# Design review: a minibinder against a Tannerella serpentiformis flavodoxin-like protein

The starting design is an 82-residue minibinder that lays a three-stranded sheet against a flavodoxin-like fold domain-containing protein from Tannerella serpentiformis. All structures and changes in binding described here are computed, not measured.

Target: MKTLILLTHENYPASKANRALLESLPEGAPVVIRNLYEMYPNGRIDVAAEQSLAEQFDRIIFQYPMYWYDVPAFFKKWIDEVLAFGWAFGTREALRGKSIGLVITTGSPRETFTREQAGFTIEESALPVIATIRYVQAQYIGLVALCNGDNLDPAEVAESRAAYQRLVLGK

Starting design: MRLSPEEIAAIVDEARRKRPNAPGVHLGFENAPSGPREPVLNPRRANGEVYISLTGDDFSIQVWADTKAEALEKLRRRLEKL

A model of the two together, with the target as the first chain:
């Protein structure tokens, strides 16, 4: 089973959280990491190439930092353009039956994401993406979060790495 | 940091030779990093590490090293196993 990690991070080399997660994966795992910002530095997405590539993986992980309680704008652009009528839904359902999971990193501590503080949990913030996954007939397989990215707690890192490996490798 | 045209060609040619049925190959390289303009909750510049990524249709390689020469050697070793 092959996994595509669609990473949307404008400066991945500076991301402690995303690096901690990605480096937890064993060398030689059947995983391809594709950073949209590295692939499309001018912001122009090759829709046909992205569609063709996505068809080749059994599992897709959308991995991104939370920006204003939502996805990064460039990931939203990918969703809008790539998950098009006639491929993702309508006359074709090219992602039907694929497993899709989410990995979200935050700058804020985990405690921020309660109804009393942020007004919602991290998973609630992802409901529009989860709905999109289900609408294209893919299987939503879960969400892993790693919070407080510039002041990582080693215990949270270890826990999130374990969950990340299970999500990415299909456990 | 910059890779020479010869370095780029050698890397891309080896990757395509190893994966002739997956023609898309993209090479990214940076010093890690100048950093975001805004502190993203105090981002760390760990030590000026070199980062090279090589992404194809059915593989990806990321290497980190203290120098360009070390990063290229790590990349070469990973390419051999491809």
């Amino acid at each position: 089973m092959k996994t595509l990690i669609l990473l949307t991070h404008e400066n991945y080399p500076a991301s402690k959280a995303n690096r901690a997660l990605l480096e937890s994966l064993p060398e030689g795992a059947p995983v391809v990491i594709r950073n949209l910002y590295e692939m499309y530095p001018n912001g122009r997405i090759d829709v046909a190439a992205e569609q063709s590539l996505a068809e080749q993986f059994d599992r897709i992980i959308f991995q991104y930092p939370m920006y204003w309680y939502d996805v990064p704008a460039f990931f939203k652009k990918w969703i809008d353009e790539v998950l098009a009528f006639g491929w993702a839904f309508g006359t074709r359902e090219a992602l039907r039956g694929k497993s899709i999971g989410l990995v979200i990193t935050t700058g804020s501590p985990r405690e921020t994401f309660t109804r009393e503080q942020a007004g919602f949990t991290i998973e609630e913030s992802a409901l529009p993406v989860i709905a999109t996954i289900r609408y294209v007939q893919a299987q939503y397989i879960g969400l892993v979060a790693l919070c407080n990215g510039d002041n990582l707690d080693p215990a949270e890192v270890a826990e999130s790495r374990a969950a990340y490996q299970r999500l990415v490798l299909g456990k | 940091m910059r890779l020479s045209p010869e370095e780029i060609a050698a890397i891309v040619d080896e990757a395509r030779r190893k994966r002739p049925n997956a023609p898309g190959v993209h090479l990214g390289f940076e010093n890690a990093p100048s950093g975001p303009r805004e502190p993203v909750l105090n981002p760390r510049r760990a030590n000026g590490e070199v980062y090279i990524s090589l992404t194809g249709d059915d593989f990806s390689i990321q290497v980190w090293a203290d120098t360009k020469a070390e990063a290229l050697e790590k990349l070469r070793r990973r390419l051999e196993k491809l």

The binder's Tyr51 and Trp64 cover target Tyr12 and Pro13, while its Ser60 and Gln62 lie against the target strand at Ile33. Binder Ser53 hydrogen-bonds to target Glu38. Salt bridges join binder Glu49 to target Arg19, and binder Arg78 and Lys81 to target Glu27. Each mutant is made from the current lead, initially this design.

## 1. Ala32Glu/Ser53Leu/Ser60Pro

The Ala32Glu/Ser53Leu/Ser60Pro form is predicted to perform far worse than the current lead and is dropped. No reliable pose emerges. Binder Ala32 has no lasting contact to lose, but Ser53 hydrogen-bonds to target Glu38 and Ser60 to the backbone of target Ile33. Both hydroxyls disappear, and proline may distort the strand, though the effects cannot be separated.

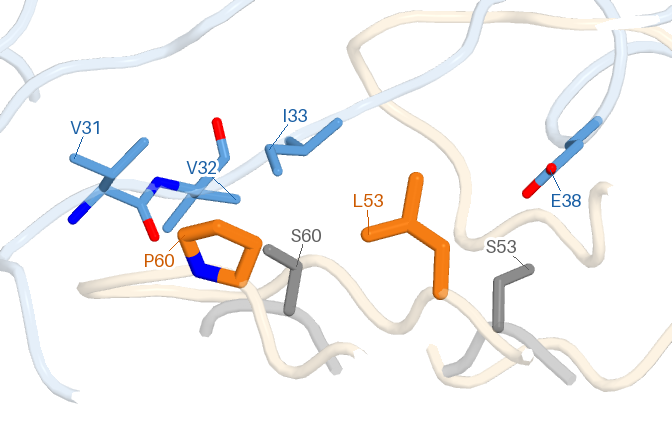
Ser60Pro and Ser53Leu overlaid on the earlier pose, with old side chains gray, new ones orange, and target Val31, Val32, Ile33 and Glu38 blue. In every panel, a dashed line is a polar contact in that particular model; only those that persist from model to model count as bonds in the text.

## 2. Ser60Leu

With Ser60Leu in place, predicted binding is far weaker than for the current lead, so serine stays. This edit alone leaves the binder without a credible placement. Serine fits against target Val32 and Ile33, where leucine is probably too bulky and offers no hydroxyl to the target backbone.

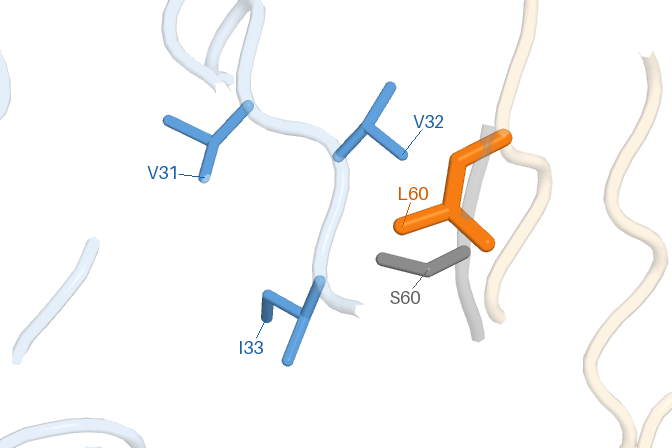
Ser60Leu beside target Val31, Val32 and Ile33.

## 3. Lys81Arg

Lys81Arg yields a binder computed to be about equivalent to the current lead and is not adopted. From the binder's third helix, either side chain forms a salt bridge with target Glu27, suggesting that the charge matters more than the group carrying it.

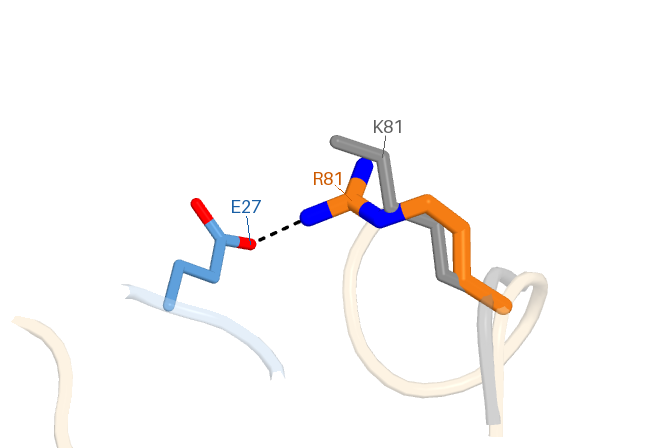
Lys81Arg beside target Glu27.

## 4. His26Arg/Gly28Val/Trp64Phe

The binder bearing His26Arg/Gly28Val/Trp64Phe is expected to engage the target more tightly than the current lead, and replaces it. Binder Phe64 still rests on target Tyr12, Pro13 and Arg19, but lacks tryptophan's hydrogen bond to target Glu23. On the binder's first strand, Arg26 gives up histidine's contacts with target Met39 and the Glu38 backbone, and Val28 makes no lasting contact.

The pose shifts, letting binder Tyr51 touch and hydrogen-bond to target Glu38. Better seating or valine's preference for strands may explain the gain, but no single edit can be credited.

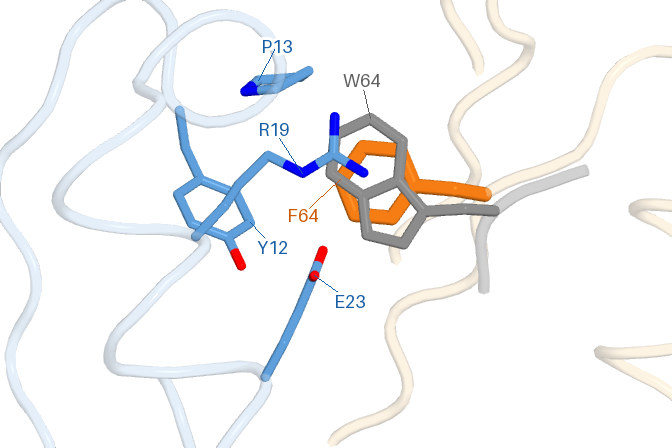
Trp64Phe beside target Tyr12, Pro13, Arg19 and Glu23.

## 5. Gly56Ala/Asp57Ala/Phe59Leu

Due to Gly56Ala/Asp57Ala/Phe59Leu, the modelled interaction is undermined, and the current lead stands. In this binder loop, position 56 loses its faint contact with target Val32 and Arg34, position 57 loosens against target Leu53, and position 59 still only grazes target Val32. The pose also moves. The loop may need glycine's flexibility or aspartate's reach.

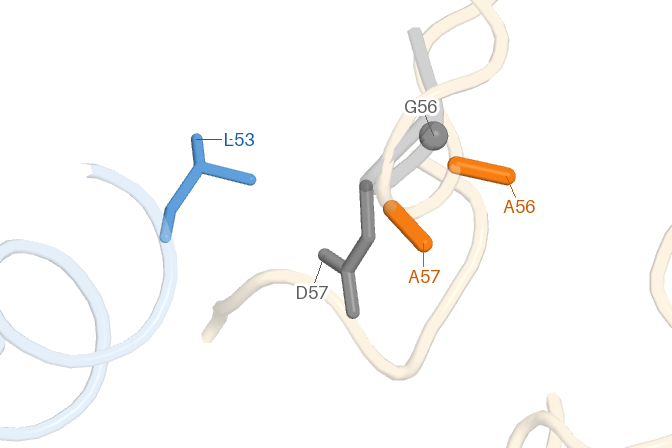
Asp57Ala and Gly56Ala with target Leu53.

## 6. Ser53Ala/Ser60Phe/Gln62Tyr

Carrying Ser53Ala/Ser60Phe/Gln62Tyr, the design is predicted to be a far weaker binder than the current lead and is set aside. It finds no dependable pose. Alanine cannot keep serine's hydrogen bond to target Glu38, and two rings replace the residues lying against target Ile33. Given mutant 2, crowding at binder position 60 could be enough.

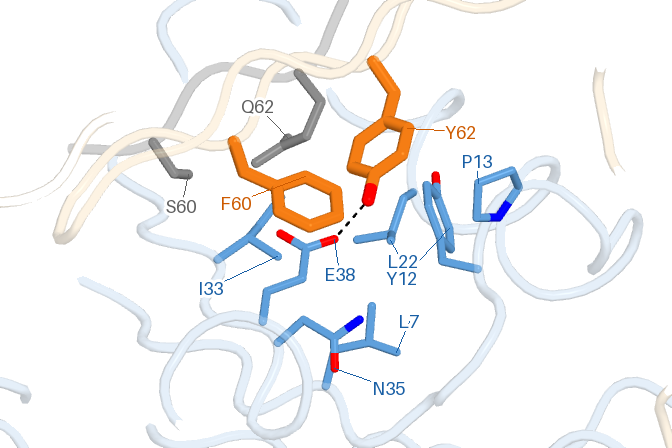
Ser60Phe and Gln62Tyr among target residues including Tyr12, Pro13, Ile33 and Glu38.

## 7. Glu49Trp

Against the target, the Glu49Trp form is computed to perform better than the current lead and takes its place. Binder position 49 trades its salt bridge with target Arg19 for packing against target Pro13, and the pose adjusts. Aromatic rings stack well on proline, which plausibly outweighs the lost ion pair.

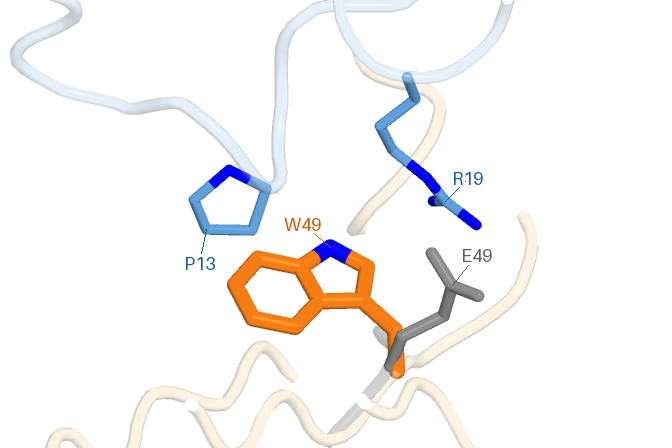
Glu49Trp beside target Pro13 and Arg19.

## 8. Phe64Glu

With Phe64Glu in place, binding is expected to be far weaker than for the current lead, so phenylalanine stays. The complex can no longer be modelled with confidence. Although target Arg19 is nearby, a carboxylate apparently cannot replace a ring spread across target Tyr12, Pro13 and Arg19.

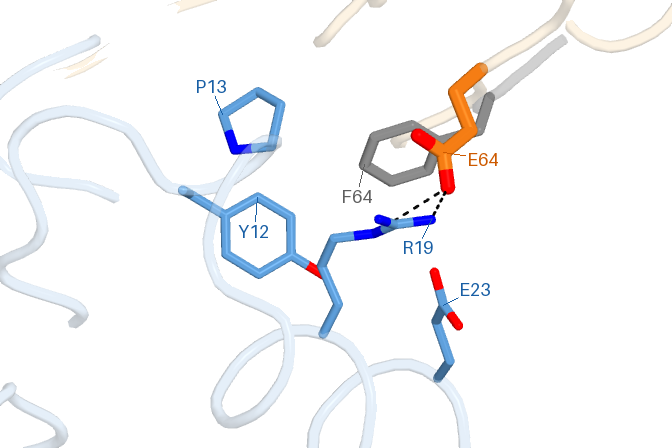
Phe64Glu beside target Tyr12, Pro13, Arg19 and Glu23.

## 9. Ala32Val/Pro39Ala/Trp49Glu

Ala32Val/Pro39Ala/Trp49Glu yields a predicted tighter binder, which becomes the current lead. Binder Val32 reaches target Pro13, a contact alanine does not hold, while Glu49 gives up Pro13 and restores the salt bridge to target Arg19. Binder position 39 has no lasting contact before or after.

The binder thus has both the proline packing and the ion pair, a likely reason for the gain. The reversion need not be helpful by itself, and Pro39Ala may contribute through the binder's second helix.

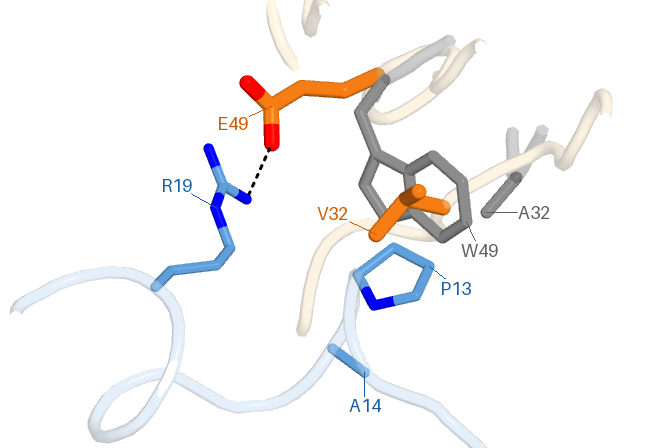
Trp49Glu and Ala32Val beside target Pro13, Ala14 and Arg19.

## 10. Thr55Glu

The binder bearing Thr55Glu is modelled as engaging the target far less tightly than the current lead, and is dropped. Threonine rests on target Met39. Glutamate instead hydrogen-bonds to the backbone of target Asn35, but brings its charge close to target Glu38. Binder Arg45 also ends up near target Arg19, and binder Lys81 loses its bridge to target Glu27. Repulsion and lost contacts probably outweigh the new bond.

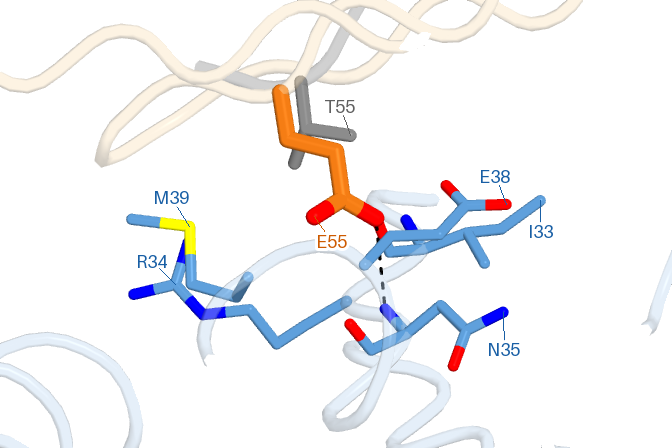
Thr55Glu among target Ile33, Arg34, Asn35, Glu38 and Met39.

## 11. Ser53Lys

Due to Ser53Lys, the predicted interaction is severely undermined, and the current lead is kept. In place of serine's hydrogen bond, lysine forms a salt bridge with target Glu38, bonds to the backbone of target Ile33 and lies against both. Binder Gln62, however, loses its contact with Ile33. The contacts do not explain so large a drop, though the space may suit only a short side chain.

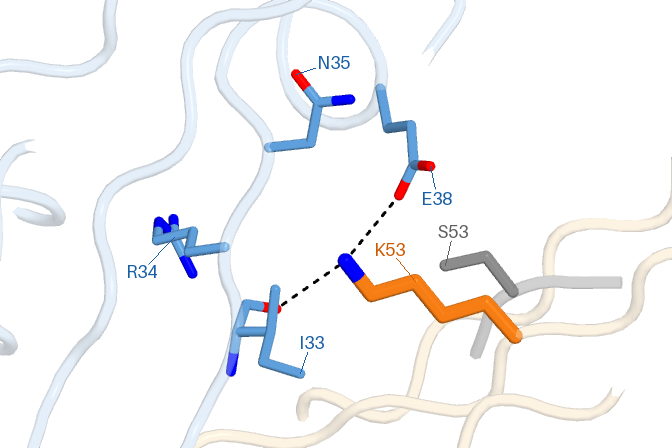
Ser53Lys among target Ile33, Arg34, Asn35 and Glu38.

## 12. Val28Gly/Asn42Tyr/Gly56Thr

Carrying Val28Gly/Asn42Tyr/Gly56Thr, the design is expected to bind far more weakly than the current lead and is not kept. In the current lead, binder Val28 has settled against target Glu38, which glycine only skims. Binder Tyr42 picks up contact with Glu38, while Thr56 merely brushes target Val32.

As the pose shifts, binder Asp57 gains a salt bridge to target Arg34, but binder Val32 leaves target Pro13. That lost packing and a more flexible first strand are plausible causes.

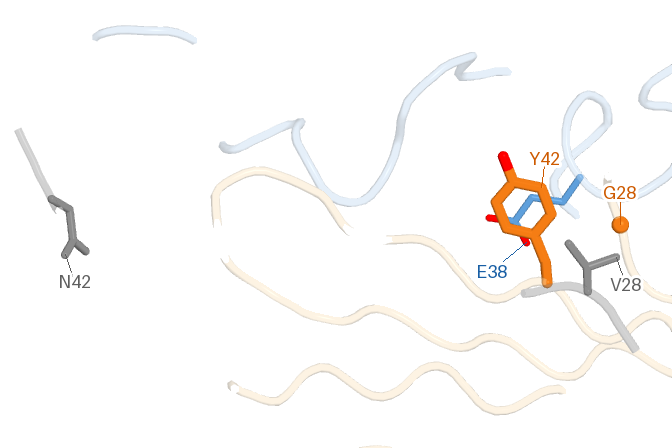
Val28Gly and Asn42Tyr near target Glu38, with the old binder overlaid on the new pose.

## 13. Glu30Arg/Val32Ile/Asp57Glu

The Glu30Arg/Val32Ile/Asp57Glu form is predicted to perform on a par with the current lead, which stays. Binder position 30 exchanges a faint touch on target Pro13 for a hydrogen bond to target Asn11, and binder Ile32 maintains the Pro13 packing. Binder Glu57 loosens against target Leu53, only grazing it and its neighbours. These edits may be individually neutral or may offset one another.

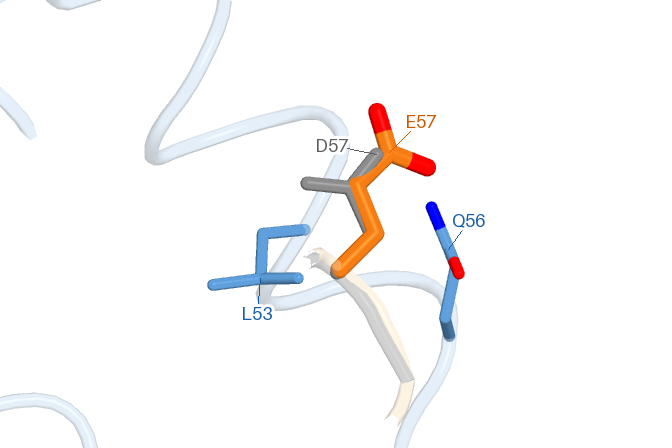
Asp57Glu beside target Leu53 and Gln56.

## 14. Arg26Glu/Asp57Ala/Ser60Ala

With Arg26Glu/Asp57Ala/Ser60Ala in place, computed binding is weaker than for the current lead, and the edits are discarded. Binder Arg26 by now lies against target Glu38 and Met39, whereas glutamate contacts Met39 and Pro41, perhaps avoiding the like charge. Binder Ala57 scarcely reaches target Leu53, and Ala60 loses the bond to target Ile33, meeting target Arg34 instead.

Binder Gln62 takes over the bond to the Ile33 backbone, and binder Thr55 and Gly56 gain contacts with Arg34. This apparently fails to compensate, especially as binder Arg78 and Lys81 lose contacts with target Glu27.

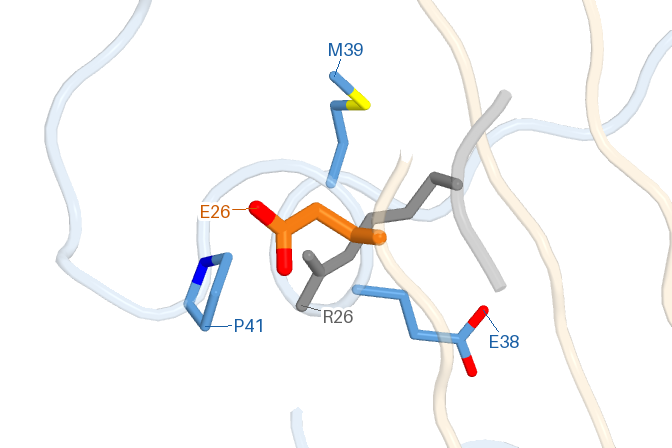
Arg26Glu beside target Glu38, Met39 and Pro41.

## 15. Glu49Gly/Thr55Tyr/Phe59Ile

Glu49Gly/Thr55Tyr/Phe59Ile is predicted to yield a far looser binder than the current lead and is dropped. No trustworthy pose remains. Glycine cannot pair with target Arg19 and may destabilize the binder's second strand, while tyrosine may be too large for threonine's place against target Met39. Binder Phe59 has only a glancing contact with target Val32 to lose, but no edit is isolated.

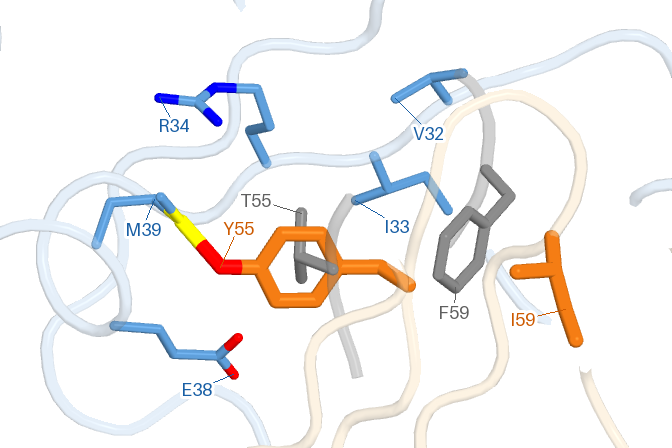
Thr55Tyr and Phe59Ile among target Val32, Ile33, Arg34, Glu38 and Met39.

## The resulting design

The best design overall is mutant 9, predicted to bind far better than the start. It carries His26Arg/Gly28Val/Ala32Val/Pro39Ala/Trp64Phe, with position 49 back at glutamate.

Final design: MRLSPEEIAAIVDEARRKRPNAPGVRLVFENVPSGPREAVLNPRRANGEVYISLTGDDFSIQVFADTKAEALEKLRRRLEKL

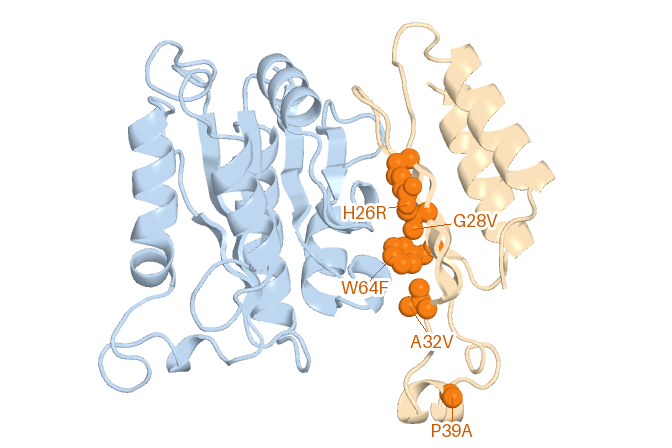
The final complex, with the target pale blue, the binder pale orange, and side chains that differ from the start as orange spheres.

## What this target wants from a binder

The predictions favor nonpolar cover over target Tyr12 and Pro13: aromatic rings at binder positions 51 and 64, plus further packing on Pro13 from valine or isoleucine at 32, or tryptophan at 49. Facing target Ile33 and Glu38, they favor small hydrogen-bonding residues, binder Ser60 and Ser53, supported by Gln62. Binder Arg26, Val28 and Thr55 complete the packing around target Glu38 and Met39. Charges pair up through binder Glu49 with target Arg19, a bridge that can be traded for packing, and basic residues at binder 78 and 81 with target Glu27.

The predictions disfavor long or bulky side chains at binder 53 and 60, even when, as with Lys53, they add contacts. They also disfavor an acid at 55 beside target Glu38, or in place of the ring at 64. Less certainly, because those edits come in groups, they argue against putting glycine into the binder's strands or removing it from loop position 56.